How does an antibody hold a short, exposed loop that mixes acidic and nonpolar side chains, when the helices around it carry charges of both signs? That is the problem posed by this site on a MarR family DNA-binding transcriptional regulator from Bacillales. All structures here are computed, and better or worse reflects a prediction about the interface, not a measured affinity.

The target sequence is: MQEMSGLDLIDLLGERHFGLRRIAEELWNERGDVAISNSEWFVMTRIGSGEPTIAEVSRQVDITRQATHKLIRKMLEKGLVAVSDDERNRKVKRVRLTELGYKCYENNEELKAELEARIAEAIGTDKVAALKAILAMDWGLKNRES

The starting antibody Fv is: VH: QVQLQESGPGLVKPSETLSLTCTVSQFSVISFKVHWVRQAPGKGLEWLGVIKLSGKTDYNTPFTSRLTISVDTSKNQFSLKLSSVTAADTAVYYCARKNVTAFAHWGQGTLVTVSS VL: EIVLTQSPDFQSVTPKEKVTITCRASQSVGKSLHWYQQKPDQSPKLLIKHAMTLESGIPSRFSGSGSGTDFTLTINSLEAEDAATYYCQQSESLPYTFGQGTKLEIK

The predicted pose of the binder on its target:
Amino acid sequence: MQEMSGLDLIDLLGERHFGLRRIAEELWNERGDVAISNSEWFVMTRIGSGEPTIAEVSRQVDITRQATHKLIRKMLEKGLVAVSDDERNRKVKRVRLTELGYKCYENNEELKAELEARIAEAIGTDKVAALKAILAMDWGLKNRES
Amino acid sequence: QVQLQESGPGLVKPSETLSLTCTVSQFSVISFKVHWVRQAPGKGLEWLGVIKLSGKTDYNTPFTSRLTISVDTSKNQFSLKLSSVTAADTAVYYCARKNVTAFAHWGQGTLVTVSS
Amino acid sequence: EIVLTQSPDFQSVTPKEKVTITCRASQSVGKSLHWYQQKPDQSPKLLIKHAMTLESGIPSRFSGSGSGTDFTLTINSLEAEDAATYYCQQSESLPYTFGQGTKLEIK
Repeated sequence: MQEMSGLDLIDLLGERHFGLRRIAEELWNERGDVAISNSEWFVMTRIGSGEPTIAEVSRQVDITRQATHKLIRKMLEKGLVAVSDDERNRKVKRVRLTELGYKCYENNEELKAELEARIAEAIGTDKVAALKAILAMDWGLKNRES
Repeated sequence: QVQLQESGPGLVKPSETLSLTCTVSQFSVISFKVHWVRQAPGKGLEWLGVIKLSGKTDYNTPFTSRLTISVDTSKNQFSLKLSSVTAADTAVYYCARKNVTAFAHWGQGTLVTVSS
Repeated sequence: EIVLTQSPDFQSVTPKEKVTITCRASQSVGKSLHWYQQKPDQSPKLLIKHAMTLESGIPSRFSGSGSGTDFTLTINSLEAEDAATYYCQQSESLPYTFGQGTKLEIK
């Protein structure tokens, strides 16, 4: 790993993101009952308590429809999601979390809270709060078209 | 269809190693933790151990020195080895996996008899 | 390790009667207590998960109750097919443990 103090912003964020993802994955692999990839976690987060269409999920995770279908199929095989027909258009499929999916989601939220608490023990709660606030700000990088 | 199926020898001699496989269908062995449970004839259920998603294992205390649970991703199988067996190890052996918190999926079980 | 003690060990019952099986844990397991049915020469079958939640496909005559250390499985109108051995199991901590079993027979 490069010295952190020598990295520009993009690389600092990249190194921290990679490191946190690896630690979270290690913790999940010790505690979890179902193997869940980062892409699957991201999809589960976008579904949440809702019932979006598969098309809506594809847009929100910014991947191809083919890749989204492949992810949803894997998640369905694992029992993490359920798929149903849209009431108004049977060619449209909707996706929701199952009981297992919700349990996994909740367990991951607890795991992430534990990791954040460990960071706060090392650098202080004020710095963690400030970092989250900075990351959540509008950085002026959005495309002006929608 | 059966998602988990145990197989192995029906008879093992005392002091030898009992070796079983759990063949998995309808899911990948890397997707779920799998547990091993056994039941001596006419007796109750005894949890033996688990292989975690990390590949690390947890074994029930009496078995920590004799038990090896492993995974073979190329064959989509789990394996159990129990060394230095005695007649007390005669049992039906099951592989099982959880749905949420409970064992919702069990293999059919395979009887292993330890006898001279 | 958490010891689970079931009561009774054995019961001979008449069809259509209400049957109650108890499971007592040596220490609190919260609601991480599950019930299984096992018929001769068959694998265990999950009936109740998380103390009270009926597994999909299980008849509504089965119910579970309790938390902490004291749990109950109830069969409200016993049918002939319910003749089996019933086990409680805790998943609060490793090693997972099972009760000794309760055998139900039909008179």

Numbering runs sequentially along each chain. Antibody residues are marked heavy or light, and unmarked residues belong to the target. Each variant is built on the current lead, initially the starting design, and compared with it.

What follows from changing heavy lysine 56 to arginine and heavy valine 100 to glutamate? The lysine forms a salt bridge with Glu30, and the valine rests against Glu99, Leu100 and Lys103.

This variant is predicted to bind better and becomes the current lead. Heavy Arg56 keeps the bridge. Heavy Glu100 lies against Trp28, Gly32, Asp33, Lys103 and Cys104, hydrogen bonding to Asn107 and the backbone of Asp33 and Val34. These bonds plausibly outweigh repulsion from Asp33, although neither edit is tested alone.

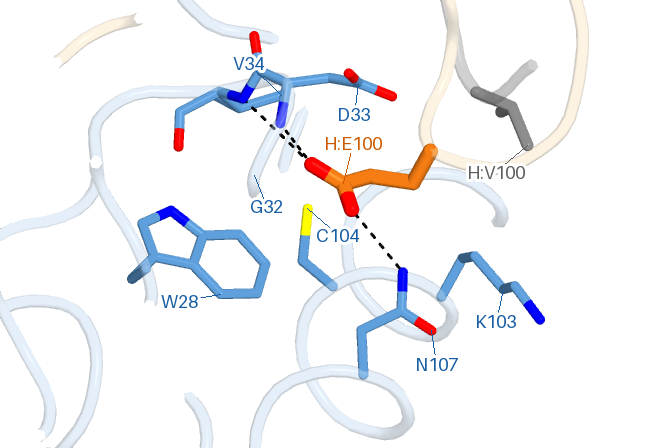
Heavy valine 100 (gray) to glutamate (orange), with target residues including Trp28, Asp33 and Asn107 in blue. Only one of the repeated predictions is pictured each time, with dashes for its possible hydrogen bonds; the text follows the consensus of the predictions, so the two can differ.

How does the design respond to heavy phenylalanine 32 to isoleucine with heavy glutamate 100 to histidine? The ring touches Val34, Lys78 and Leu100, while the glutamate bonds to the loop backbone and Asn107.

Predicted binding is far worse, and no reliable pose emerges. Losing the aromatic surface, the glutamate's fit or both could be responsible.

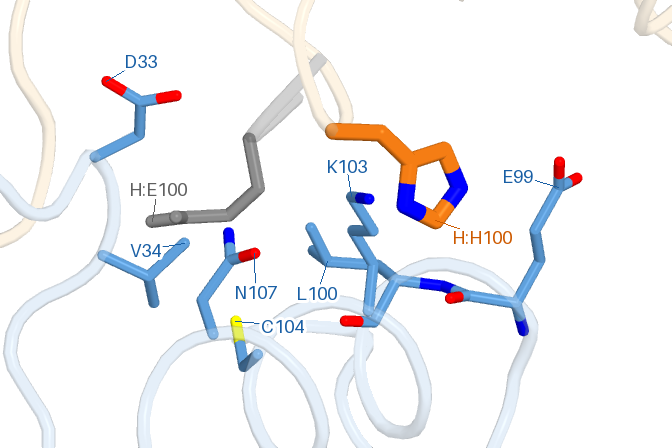
Heavy glutamate 100 to histidine, laid onto the earlier pose near Asp33, Lys103 and Asn107.

What about heavy phenylalanine 32 to valine with heavy serine 54 to threonine? The ring sits against Val34, Lys78 and Leu100, and the serine hydrogen bonds to Glu30 and the Asn29 backbone.

The pair is predicted to bind far worse, with its placement uncertain. Both variants that trade the ring for a smaller, branched side chain fare badly, suggesting that its broad surface matters, though the threonine may contribute.

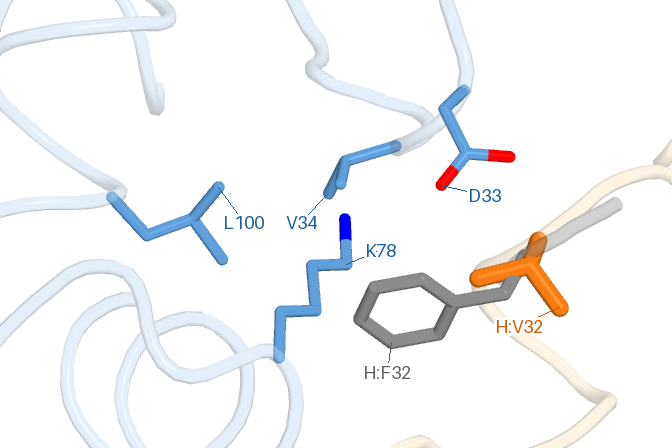
Heavy phenylalanine 32 to valine, beside Val34, Lys78 and Leu100.

What is the effect of heavy lysine 33 to glutamine and heavy arginine 56 to histidine? The old residues form salt bridges with Asp33 and Glu30, respectively.

Predicted binding is about the same, so the current lead stays. Heavy Gln33 preserves the lysine's hydrogen bonds to the Gly32 and Asp33 backbone, and heavy His56 touches and hydrogen bonds to Glu30. Both bridges seem dispensable when suitable polar contacts remain, perhaps because other lysines already face these acids.

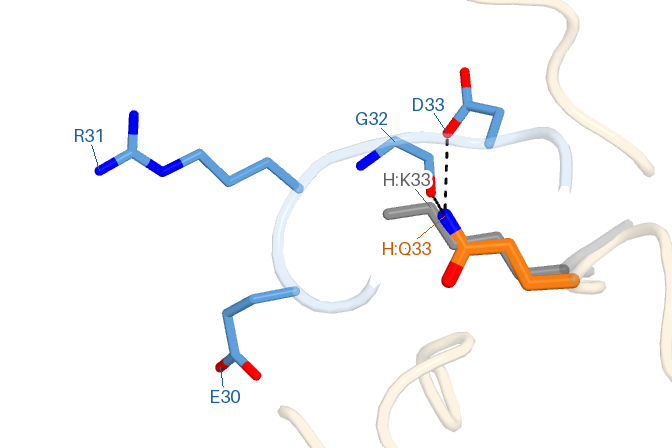
Heavy lysine 33 to glutamine, along the target stretch from Glu30 to Asp33.

Where do heavy lysine 98 to asparagine and heavy threonine 101 to arginine take the design? The lysine pairs with Asp33, while the threonine only grazes Asp33 and Lys103.

The result is predicted to bind far worse and cannot be placed with confidence. Asparagine gives up a charge pair, and a bulky arginine might crowd the interface or repel Lys103, but the two effects cannot be separated here.

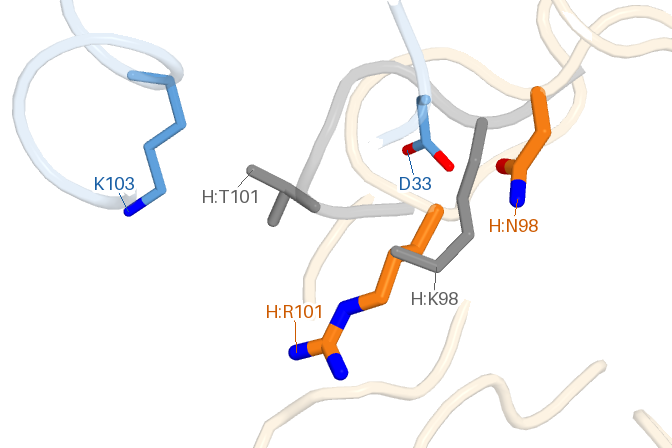
Heavy lysine 98 to asparagine and heavy threonine 101 to arginine, with Asp33 and Lys103.

What happens with heavy serine 31 to aspartate and light lysine 49 to arginine? The serine shares a backbone hydrogen bond with Ala35, and the lysine bridges to Glu99.

Together they are predicted to bind better, and both edits enter the current lead. Heavy Asp31 keeps the backbone bond and adds packing and a salt bridge with Lys78. Light Arg49 still pairs with Glu99, and heavy Thr101 now leans on Lys103. The new charge pair is a likely contributor, though it is not isolated.

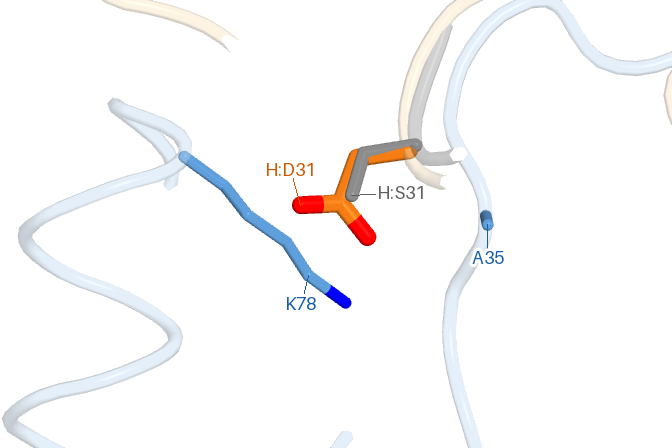
Heavy serine 31 to aspartate, next to Ala35 and Lys78.

How do heavy lysine 33 to asparagine and heavy leucine 53 to serine fare? The lysine bonds to Gly32 and Asp33. The leucine covers Asn29, Gly32, Val34 and Ala35, and its backbone bonds to that of Asn29.

They are predicted to bind far worse, leaving no dependable pose. Since glutamine was tolerated at heavy 33, suspicion falls on the lost leucine packing, although the shorter asparagine may also fall short of the loop.

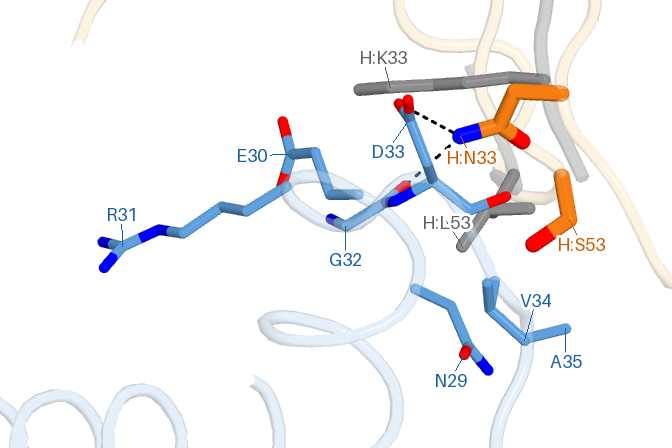
Heavy lysine 33 to asparagine and heavy leucine 53 to serine, with Asn29 through Ala35.

What comes of heavy lysine 52 to tyrosine and heavy lysine 98 to aspartate? These lysines form salt bridges with Glu30 and Asp33, respectively.

Binding is predicted to be far worse, and the geometry is unresolved. Removing two positive charges while introducing an acid near Asp33 probably makes a poor match for this acidic stretch.

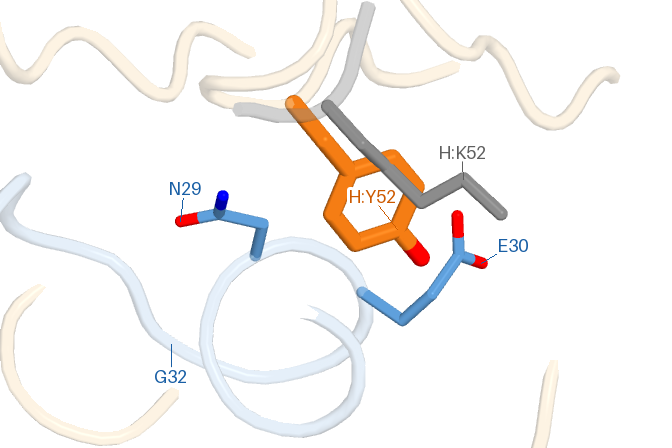
Heavy lysine 52 to tyrosine, laid onto the earlier pose beside Asn29, Glu30 and Gly32.

What if the edits are heavy leucine 53 to asparagine and heavy lysine 98 to asparagine? The leucine lies across Asn29 and the loop, and the lysine pairs with Asp33.

This variant is predicted to bind far worse, with no trustworthy arrangement to inspect. Asparagine resembles leucine in outline but is polar, so it may cover Val34 and Ala35 poorly. The share due to heavy 98 is unknown.

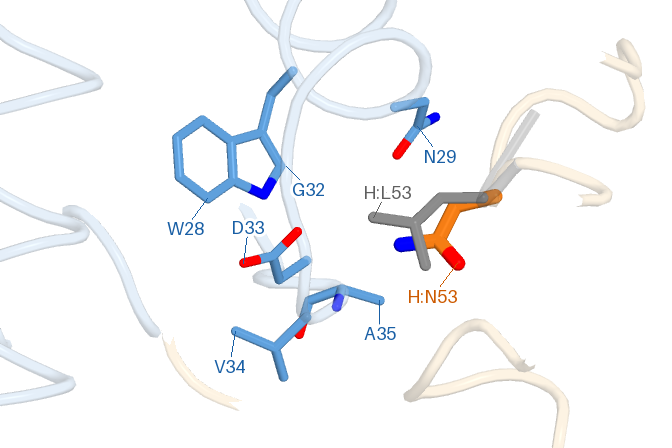
Heavy leucine 53 to asparagine, near Asn29, Gly32, Val34 and Ala35.

How does heavy aspartate 31 to glutamate combine with heavy lysine 98 to tyrosine? The aspartate bridges to Lys78 and the lysine to Asp33.

The combination is predicted to bind worse. Heavy Glu31 still touches Lys78 but moves its bridge to Lys74, and heavy Tyr98 meets Asp33 without a charge pair. Heavy Phe32 also loses its packing against Leu100, as does heavy Thr101 against Lys103. Either altered pairing could account for the decline.

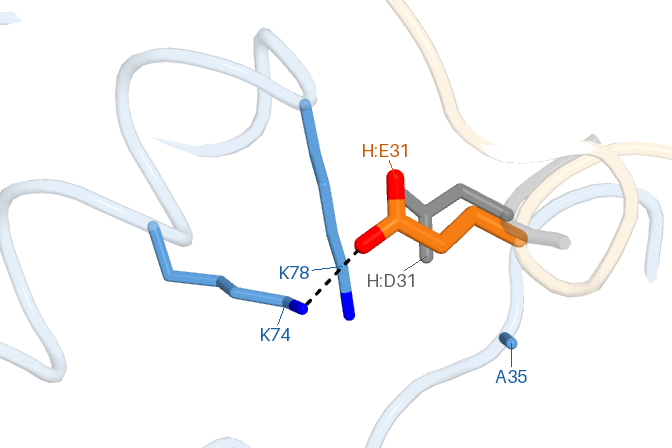
Heavy aspartate 31 to glutamate, with Ala35, Lys74 and Lys78.

What should we expect from heavy lysine 33 to histidine and heavy leucine 53 to lysine? The old lysine bonds to Gly32 and Asp33, and the leucine touches Asn29, Gly32, Val34 and Ala35.

The prediction is for far worse binding, without a settled pose. A charged group may be costly where leucine covers the loop, and histidine may not reproduce the hydrogen bonding that lysine and glutamine offer at heavy 33.

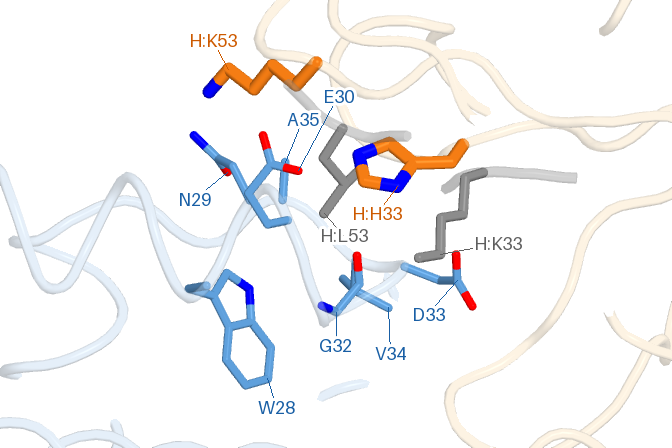
Heavy lysine 33 to histidine and heavy leucine 53 to lysine, around Asn29, Asp33 and Val34.

What results from heavy isoleucine 30 to serine and light arginine 49 to lysine? The isoleucine only brushes Ala35, and the arginine pairs with Glu99.

This design is predicted to bind better and takes over as the current lead. Heavy Ser30 remains at the fringe of Ala35, the restored light Lys49 keeps the bridge, and heavy Thr101 loses its packing against Lys103. These contacts do not explain the gain.

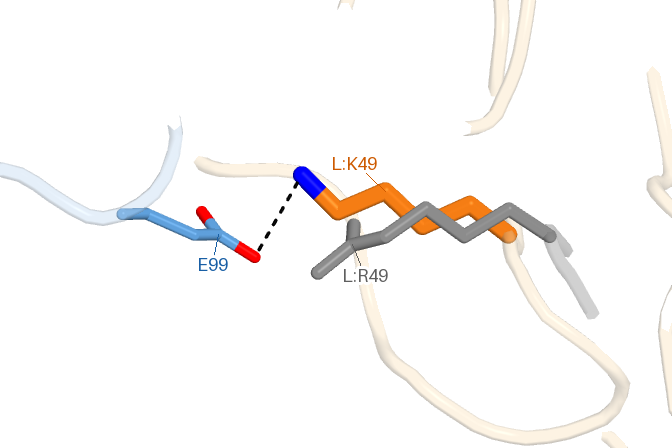
Light arginine 49 to lysine, opposite Glu99.

What do heavy leucine 53 to aspartate and heavy glutamate 100 to valine do? The leucine covers the loop, while the glutamate lies by Trp28 and Cys104 and bonds to the loop backbone and Asn107.

The variant is predicted to bind far worse, and its position is indeterminate. Valine cannot make the glutamate's side-chain hydrogen bonds, but the starting design held a pose with it. That hints at an added cost from putting an acid at heavy 53.

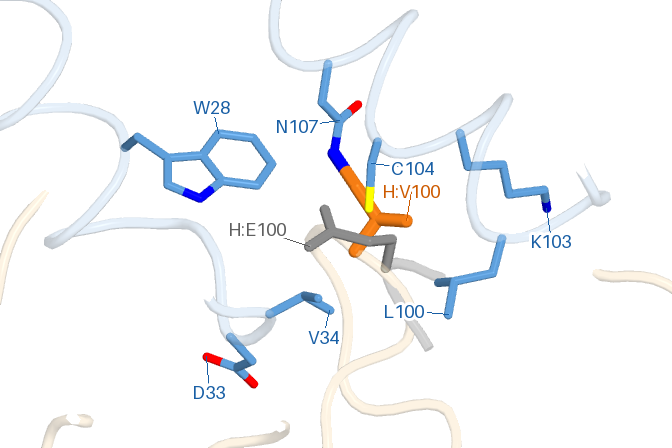
Heavy glutamate 100 to valine, among Trp28, Asp33, Cys104 and Asn107.

How about heavy glutamate 100 to tyrosine with light lysine 49 to asparagine? The glutamate sits between the loop and the helix bearing Asn107, and the lysine bridges to Glu99.

Far worse binding is predicted. Heavy Tyr100 makes only glancing contact with Asp33 and Leu100, and light Asn49 has no consistent partner. The rigid ring may not fit where glutamate does, and the lost bridge may add to the cost.

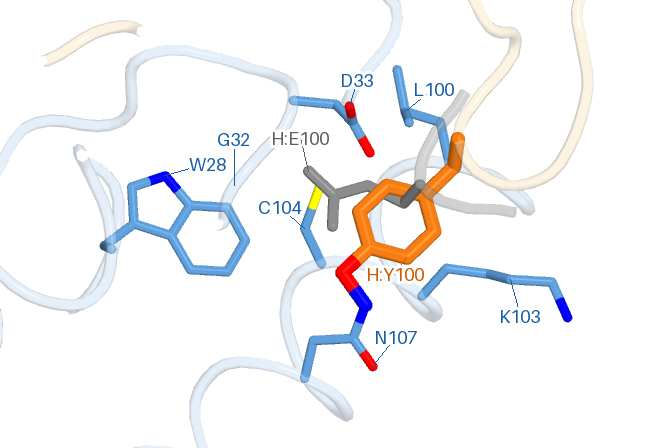
Heavy glutamate 100 to tyrosine, with Trp28, Asp33, Leu100 and Asn107.

Where does heavy aspartate 31 to tryptophan, with heavy glutamate 100 to valine, leave the design? The aspartate pairs with Lys78, and the glutamate bonds to Asp33, Val34 and Asn107.

It is predicted to bind worse. Heavy Trp31 keeps the Ala35 bond and spreads over Lys74, Glu77 and Lys78 without a salt bridge. Heavy Val100 reaches only Glu99 and Lys103, and heavy Lys33 loses its backbone bond to Asp33. The added aromatic surface apparently does not repay these losses.

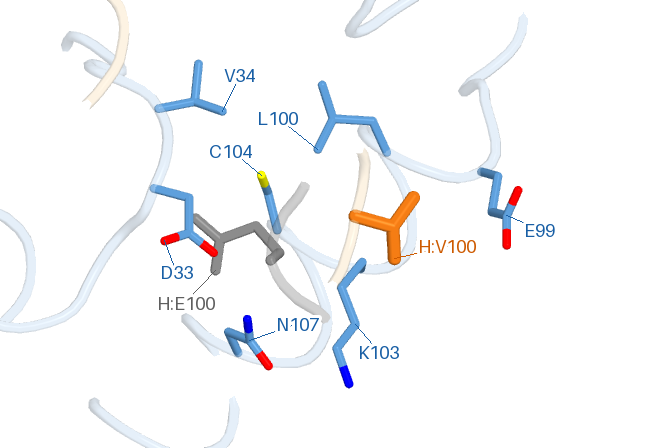
Heavy glutamate 100 to valine, near Asp33, Glu99 and Lys103.

What follows from heavy lysine 98 to asparagine and heavy glutamate 100 to methionine? The lysine bridges to Asp33, while the glutamate both packs and hydrogen bonds between loop and helix.

Predicted binding is essentially unchanged, and the current lead is kept. Heavy Asn98 still touches Asp33, and heavy Lys33 gains packing against Gly32. Heavy Met100 contacts Trp28, Gly32, Asp33, Leu100, Lys103, Cys104 and Asn107, retaining its backbone's bond to Asp33. A long, flexible shape may therefore matter more than charge at heavy 100. The heavy 98 bridge is dispensable here, perhaps because a nearby negative charge leaves with it.

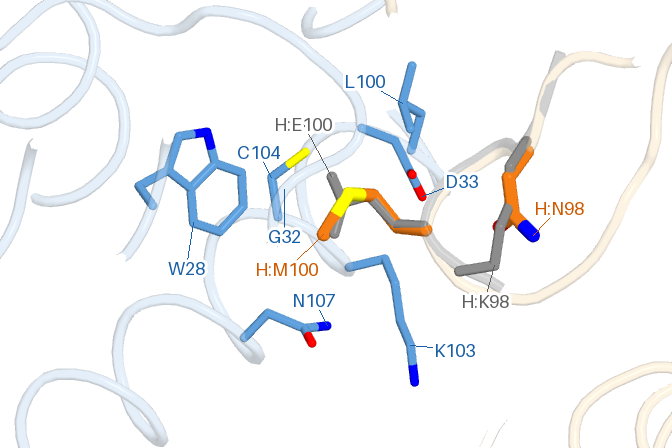
Heavy glutamate 100 to methionine and heavy lysine 98 to asparagine, with Trp28, Asp33 and Cys104.

How do heavy leucine 53 to isoleucine and heavy arginine 56 to tyrosine compare with the current lead? The leucine covers the loop and bonds to the Asn29 backbone, and the arginine pairs with Glu30.

They are predicted to bind far worse. Heavy Ile53 still touches Asn29, Val34 and Ala35 but loses Gly32 and the backbone bond, while heavy Tyr56 scarcely reaches Glu30. Histidine was tolerated at heavy 56, so isoleucine's branching near the backbone is a plausible cause, though tyrosine also lacks histidine's hydrogen bond.

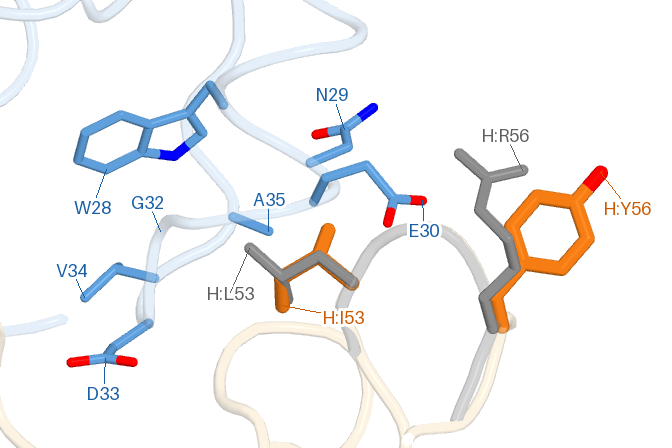
Heavy leucine 53 to isoleucine and heavy arginine 56 to tyrosine, beside Asn29, Glu30 and Gly32.

The best design overall carries heavy Ser30, heavy Asp31, heavy Arg56 and heavy Glu100, with the light chain back at its starting sequence. It is predicted to bind far better than the start, and its modelled interface is moderately confident.

Its sequence is: VH: QVQLQESGPGLVKPSETLSLTCTVSQFSVSDFKVHWVRQAPGKGLEWLGVIKLSGRTDYNTPFTSRLTISVDTSKNQFSLKLSSVTAADTAVYYCARKNETAFAHWGQGTLVTVSS VL: EIVLTQSPDFQSVTPKEKVTITCRASQSVGKSLHWYQQKPDQSPKLLIKHAMTLESGIPSRFSGSGSGTDFTLTINSLEAEDAATYYCQQSESLPYTFGQGTKLEIK

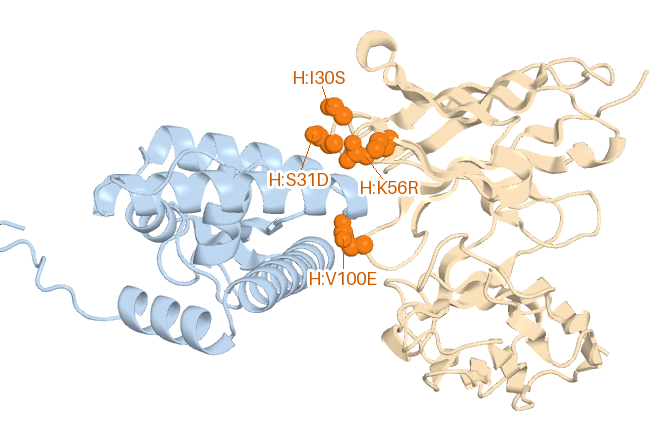
The whole final complex, with the target pale blue, the antibody pale orange and side chains that differ from the start as orange spheres.

The predictions favor a binder that grips the target backbone from Asn29 to Ala35 through heavy 31, 33, 53 and 54. At heavy 100 they favor a long, flexible side chain reaching toward Trp28, Cys104 and Asn107: glutamate, or methionine alongside heavy Asn98. They also favor keeping heavy Phe32 against Val34 and Lys78, and heavy Leu53 across the loop. Every variant replacing either is predicted to bind far worse, although each carries a second edit.

Around this core, the preferred charges complement the target: heavy Asp31 faces Lys78, heavy Lys52 and heavy Arg56 face Glu30, heavy Lys33 and heavy Lys98 face Asp33, and light Lys49 faces Glu99. Some bridges can give way to hydrogen bonding, as with heavy Gln33 and heavy His56 together. The predictions argue against valine or rings at heavy 100, small branched residues at heavy 32, polar residues or isoleucine at heavy 53, and an acid at heavy 98.